Mutations at the interface of a nanobody and ribonuclease VapC

The target is ribonuclease VapC from Actinomycetota: MIVVGASVLVPALVDDGGSGALARERLLASDVHVPALADVEVLSAVRRAVLAGRLPAQRGAEALEDWSELTVERYPHLPLLPRAWQLRESVSAYDAQYVALAELLGVPLVTADARLSRAPGLRCAVDLLS

The starting nanobody, numbered sequentially rather than by an antibody scheme, is: QLQLVESGGGLVQAGGSLRLSCTASGSVIIMGWFRQGPGKEREFVAVINWRRGSTYYVDSVKGRFTISRDNAKNTLYLQMNSLKSEDTAVYYCAAIGRGPSGERYWGKGTRVTVSS

Backbone model:
Amino acid sequence: MIVVGASVLVPALVDDGGSGALARERLLASDVHVPALADVEVLSAVRRAVLAGRLPAQRGAEALEDWSELTVERYPHLPLLPRAWQLRESVSAYDAQYVALAELLGVPLVTADARLSRAPGLRCAVDLLS
Amino acid sequence: QLQLVESGGGLVQAGGSLRLSCTASGSVIIMGWFRQGPGKEREFVAVINWRRGSTYYVDSVKGRFTISRDNAKNTLYLQMNSLKSEDTAVYYCAAIGRGPSGERYWGKGTRVTVSS
Repeated sequence: MIVVGASVLVPALVDDGGSGALARERLLASDVHVPALADVEVLSAVRRAVLAGRLPAQRGAEALEDWSELTVERYPHLPLLPRAWQLRESVSAYDAQYVALAELLGVPLVTADARLSRAPGLRCAVDLLS
Repeated sequence: QLQLVESGGGLVQAGGSLRLSCTASGSVIIMGWFRQGPGKEREFVAVINWRRGSTYYVDSVKGRFTISRDNAKNTLYLQMNSLKSEDTAVYYCAAIGRGPSGERYWGKGTRVTVSS
């Protein structure tokens, strides 16, 4: 059981290279848990890649279809707010939802964001997918 | 619930070949193979992105094993060539697909024994 950040979810869906391969291996190995916010973050990242010309629009649409079918456990944000607030000086509000969820569940947070792996004051293990 | 049915395991001499199959009962997004040797933890073997067909292998099987899929049969394959005694394991099919929970779907496993 793991909590997974969008920095891993998006490559698993759209990256045919090494980063995508590592992400897909990691997602296949463990049950995936995310805050509901992950849906918006996946959408936003795919949108940015398409608008920047880094991903064809059809591939973006296919990635979102795959995301909608991907088996993940989604969690509401409101119970996570008290802990997310305590983290306000260490991580963004968005990252704090993932961190607070991983802490609540007692499981690792898997991320490809090295800055998050170095953030002070976290009470969960952070597994940096390089 | 997504169900995975494996087949193709058996006894084979070192240097031989086997093809494992895994049929899924529903839509899949990512599938792969894991194995568990005697007294060992389950280890990753290979993964495929179902839509795109991109693949990845653990180093110990690169060049000897090939993961593939047949969309029409909703079936995953593992072609295992140049088999070695260290490939002896129970091979498990795993999948991510549609479902009401975040749980991974696993087959029951198929045993591969490589004799020297």

All structures and effects on binding described here are computed predictions, not measurements.

The first candidate carries R51H, replacing a binder arginine that rests against target E62 and forms salt bridges with E65 and D66. It is predicted to bind far more weakly than the starting design, which remains the current lead. No reliable complex emerges. Histidine, shorter and mostly uncharged, probably cannot serve this acidic helix as arginine does.

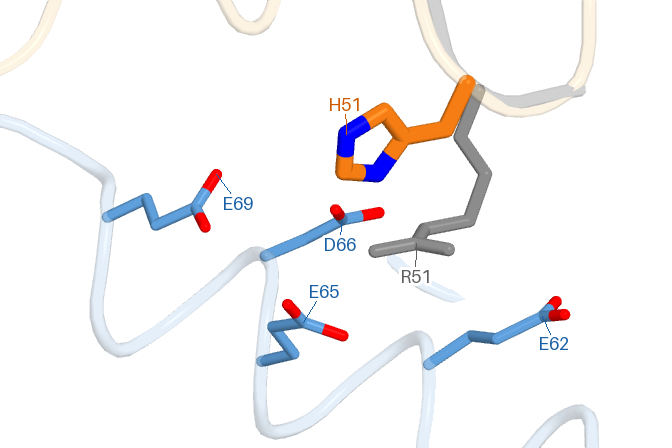
R51H near target E62, E65, D66 and E69, with the old side chain in gray, the new one in orange and target residues in blue. Throughout, dashed lines are the polar contacts of just the one model drawn; a bond that most other predictions lack is treated as absent in the text.

The next candidate combines G99S and R104E. Binder G99 only grazes target T71, whereas R104 lies along target L28, S30 and V32 and hydrogen bonds to the backbone of L27, S30 and T71. The pair is expected to hurt. S99 makes a backbone hydrogen bond to target T71, but E104 holds no lasting contact, plausibly because glutamate cannot donate hydrogen bonds and is repelled by target D31.

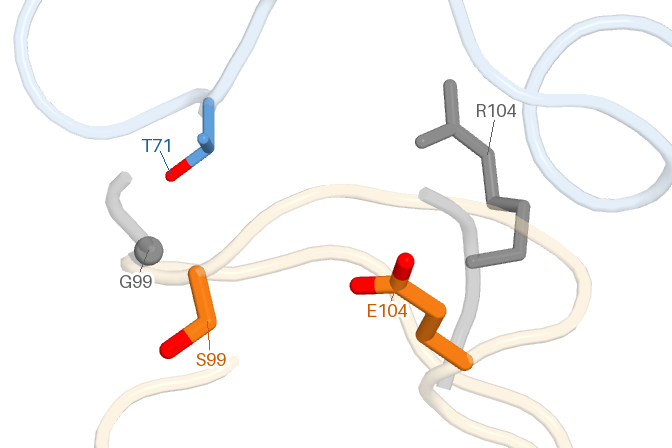
G99S and R104E beside target T71, with the old binder laid onto the new pose.

I29Y alters a binder isoleucine that leans on target D66. This candidate comes out behind in the prediction. The tyrosine touches target D66 and L70 and hydrogen bonds to the backbone of A12, but binder V47 loses target R24 and binder G97 loses target T71. Accommodating the ring may cost more elsewhere than it gains locally.

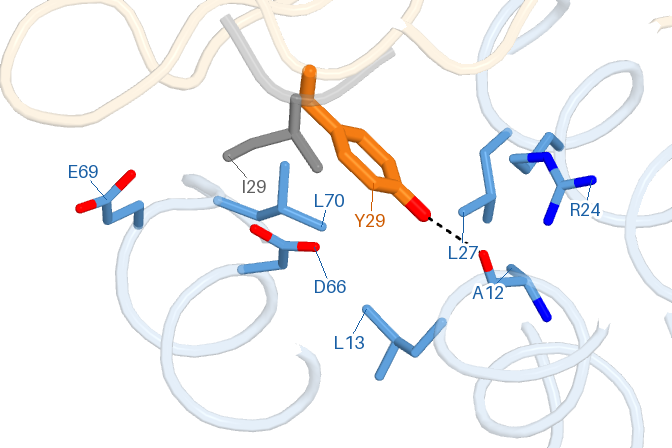
I29Y among target A12, L13, D66 and L70.

S101I and E103D change a binder serine that skims target T71 and E73 and a glutamate that sits against target D31. Together they are predicted to diminish binding. I101 scarcely reaches T71, D103 puts its negative charge close to D31, and binder R104 loses hydrogen bonds to target L27, D31 and T71. Repulsion is a plausible cause, although the mutations are not separated.

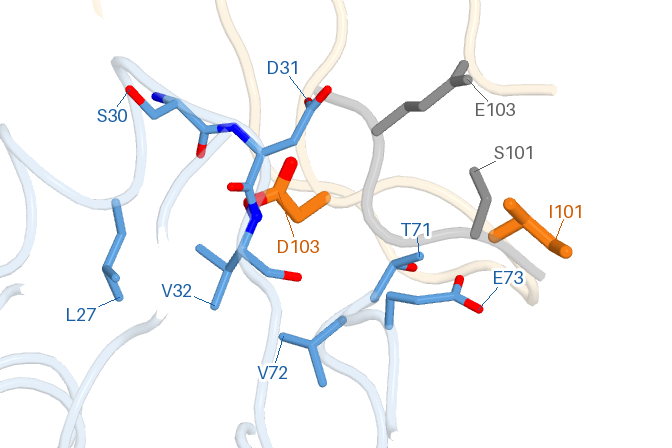
S101I and E103D near target D31, T71 and E73.

R51N and R52N replace both the arginine paired with target E65 and D66 and its neighbor, which forms a salt bridge with target D16 and lies against R59. The candidate falls far behind in the prediction. It has no dependable placement on the target, consistent with the loss of charge pairing at adjacent sites.

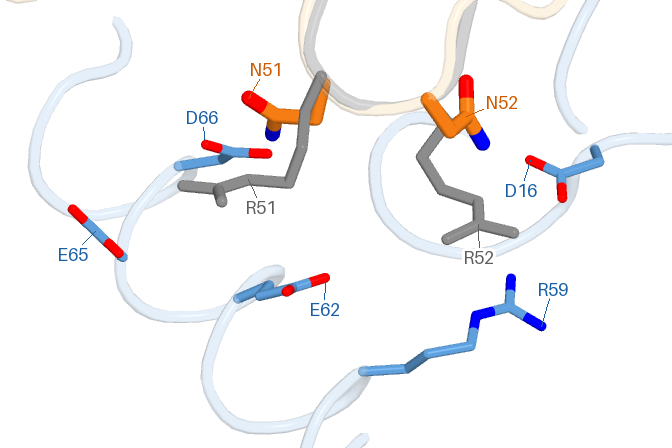
R51N and R52N laid onto the earlier design's pose, with target D16, R59, E62, E65 and D66.

S54Y is tried with S101I. Binder S54 touches target D16 and hydrogen bonds to R24, while S101 is at the fringe of the interface. Predicted binding is much weaker. The complex is too uncertain to interpret, though a tyrosine may be too large for the space that S54 occupies.

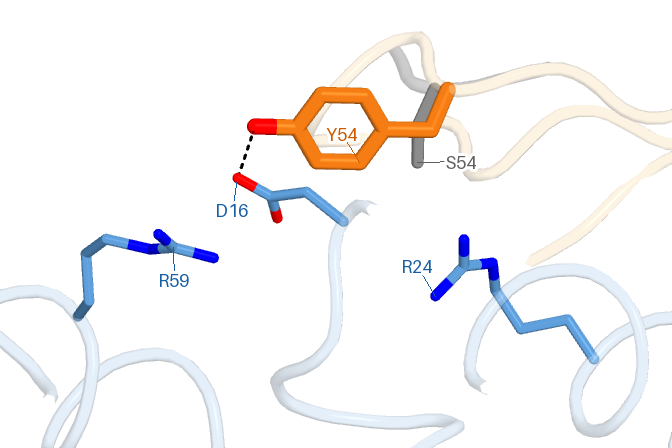
S54Y beside target D16, R24 and R59.

N49F and R104Q replace an asparagine resting on target R24 and the arginine bonded to the target backbone at L27, S30 and T71. The combination is expected to hurt greatly. No convincing binding mode is found. Glutamine may lack the reach and charge needed at position 104, but the phenylalanine could also contribute.

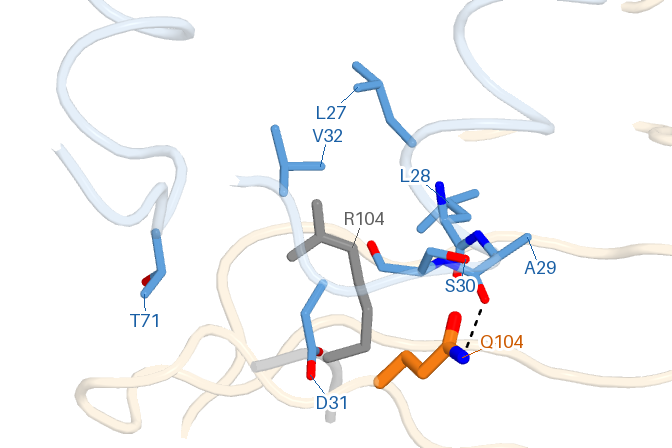
R104Q with target L27 through V32 and T71.

R52Q changes only the arginine that pairs with target D16 while lying near the like-charged target R59. The prediction places it behind the current lead. Glutamine still touches R59 and hydrogen bonds to target E62, but the salt bridge is gone, and binder R51 packs less closely on target D66. The new bond apparently does not repay these losses.

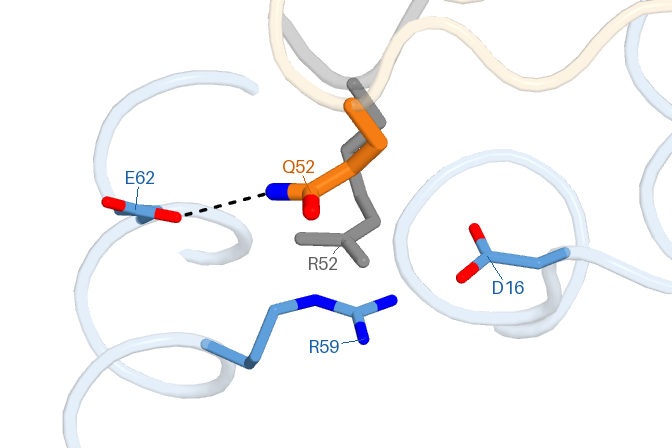
R52Q among target D16, R59 and E62.

I96Y and E103H alter an isoleucine seated on target L27, L28 and L70 and the glutamate beside target D31. This candidate is predicted to bind more tightly and becomes the current lead. Y96 keeps the leucine contacts, reaches target V32 and hydrogen bonds to the backbone of L27, S30 and V32. H103 stays against D31 and adds a backbone hydrogen bond to target T71. Tyrosine seems suited to a hydrophobic patch edged by exposed backbone, and histidine may relieve repulsion, but neither can be credited alone.

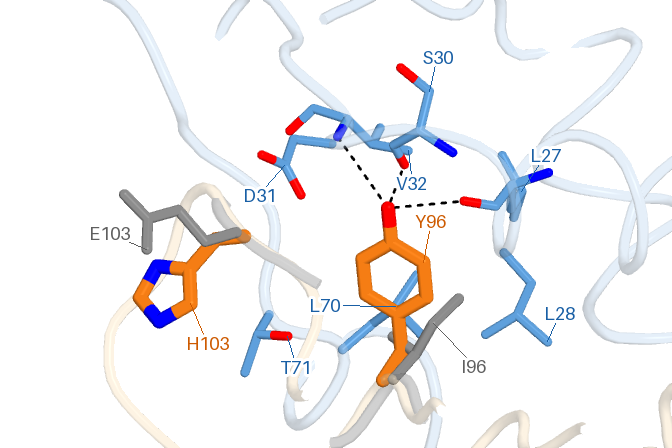
I96Y and E103H with target L27, L28, S30, D31, V32, L70 and T71.

On this background, R52L again removes the arginine between target D16 and R59. It comes out ahead in the prediction and is carried forward. Leucine settles against target V14, binder R98 gains a salt bridge with target D66, and the backbone of binder G99 bonds to target E69 and T71. Glutamine also removed the repulsion from R59, so the benefit may instead reflect nonpolar packing, the new contacts elsewhere or the changed background.

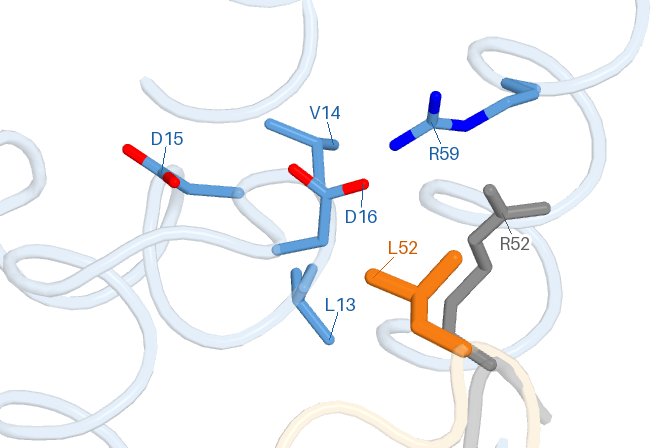
R52L near target V14, D16 and R59.

R104Y replaces an arginine that now touches target L28 and S30, bonds to the L28 backbone and forms a salt bridge with D31. The mutation is predicted to diminish binding sharply. The binder cannot be placed with confidence, which suggests that a rigid, neutral ring is a poor substitute for this flexible, charged hydrogen bond donor.

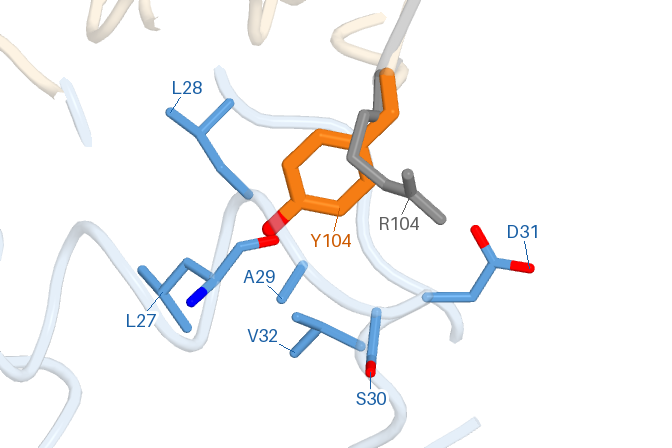
R104Y laid onto the earlier design's pose, beside target L27 through V32.

N49Y enlarges the binder asparagine that lies on target R24. It is expected to help, and joins the current lead. Tyrosine fits against target L13, R24 and D66 and hydrogen bonds to both D66 and the L13 backbone. Bridging these helical segments appears to outweigh the contacts that binder L52 and S54 give up.

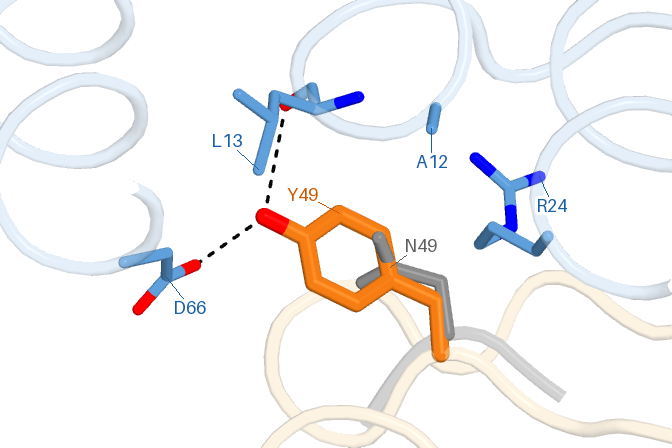
N49Y among target A12, L13, R24 and D66.

Y49I then exchanges that tyrosine, with its bonds to target L13 and D66, for a branched aliphatic residue. Much weaker binding is predicted. Isoleucine still touches target L13 and R24, but makes no hydrogen bonds and misses D66, while binder I30 loses target L28. Hydrophobic contact alone seems insufficient here.

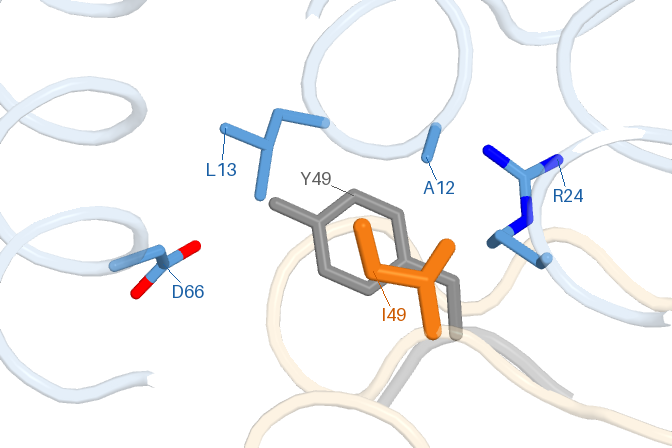
Y49I among target A12, L13, R24 and D66.

G102A and R104Y change a glycine bonded backbone to backbone with target T71 and the arginine paired with target D31. This candidate comes out far behind in the prediction. It yields no trustworthy complex, as with R104Y alone, so the effect of the alanine is unknown.

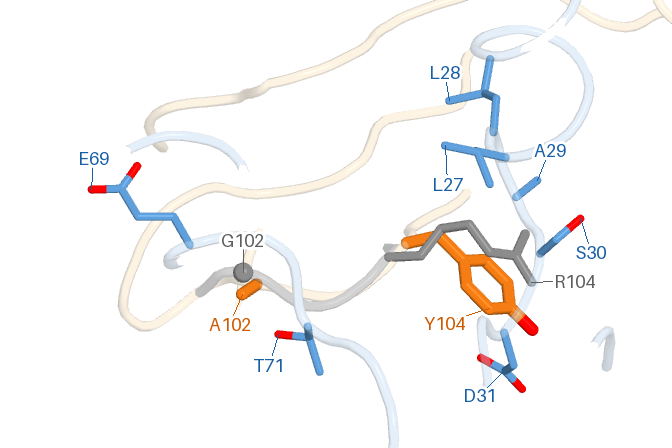
G102A and R104Y near target L28, S30, D31, E69 and T71.

R51G removes the side chain that now forms salt bridges with target E62, E65 and D66. The change is expected to hurt severely. The binder still docks, but glycine makes no persistent contact, supporting the inference from R51H that this acidic patch calls for a long, positive side chain.

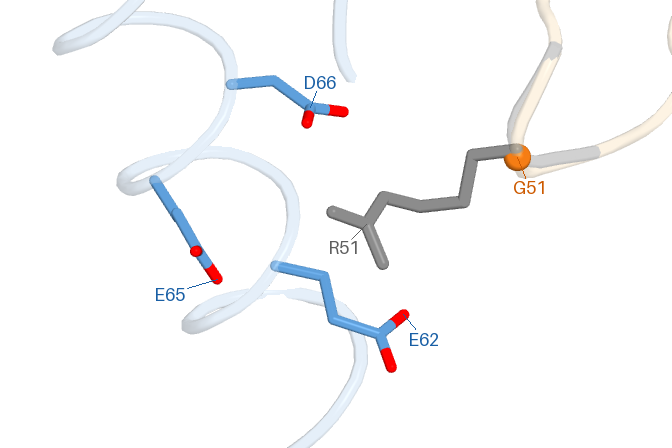
R51G facing target E62, E65 and D66.

S101N alters a serine that has no stable target contact in the current lead. It is predicted to boost binding and is retained. Asparagine has no stable contact either, and the only gain is binder L52 touching target R59, so the contacts do not explain the result.

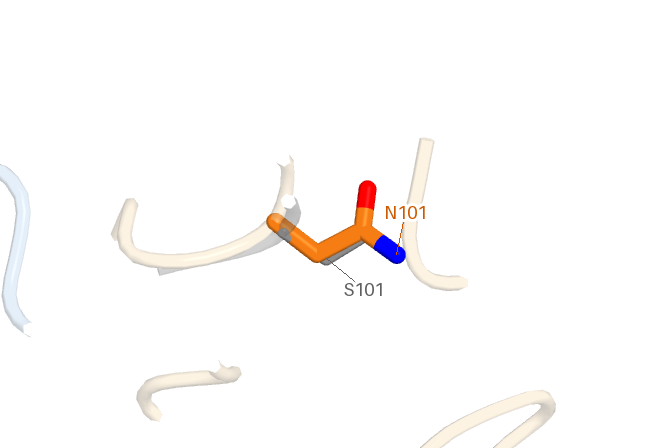
S101N, with no target residue close enough to be drawn.

G99H and R104H replace a glycine whose backbone bonds to target E69 and T71 and the arginine engaging target L28, S30 and D31. The candidate is predicted to bind more weakly, leaving the current lead unchanged. H99 keeps the bond to E69 but not to T71. H104 still bonds to the L28 backbone, but trades the D31 salt bridge for a hydrogen bond, and binder R51 loses its salt bridge with target E62. Weaker charge pairing may be responsible, though either mutation could contribute.

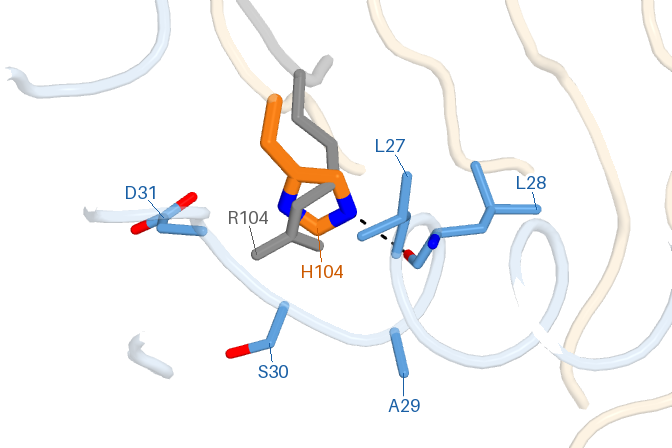
R104H beside target L27 through D31.

The best design carries N49Y, R52L, I96Y, S101N and E103H. Its interface is modelled with confidence, and it comes out far ahead of the starting design in the prediction. Its sequence is: QLQLVESGGGLVQAGGSLRLSCTASGSVIIMGWFRQGPGKEREFVAVIYWRLGSTYYVDSVKGRFTISRDNAKNTLYLQMNSLKSEDTAVYYCAAYGRGPNGHRYWGKGTRVTVSS

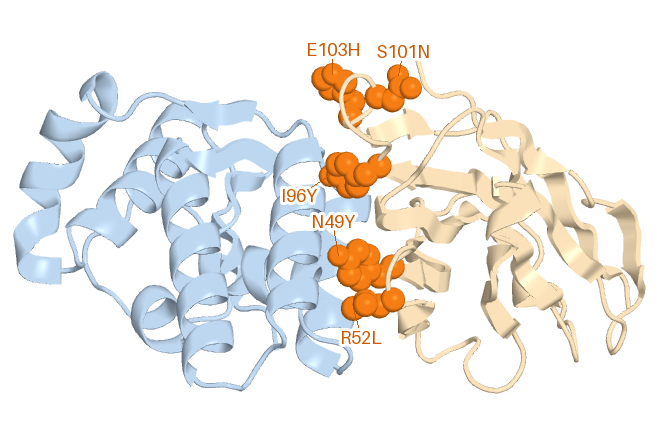
The whole final complex, with the target in pale blue, the binder in pale orange and side chains that differ from the start as orange spheres.

The predictions favor a binder that covers the target's leucine patch and meets the surrounding acids with arginines. Binder R51 pairs with target E62, E65 and D66, R98 with target D66 and E69, and R104 with target D31 and the nearby backbone. Nonpolar binder residues I30, F34, V47 and A94 gather around target L28. Tyrosine is favored where a ring can pack while its hydroxyl reaches the target backbone, clearly at binder position 49 and probably at 96, which was changed only together with E103H. Leucine suits binder position 52, and asparagine is preferred at 101 for no evident structural reason.

The predictions disfavor every tested replacement of binder R51 or R104, as well as isoleucine at 49, glutamine at 52 and tyrosine at 29. On the less direct evidence of paired mutations, they also argue against a bulky residue at binder position 54, an aspartate at 103 beside target D31, and the replacement of binder G99, whose backbone bonds to target E69 and T71.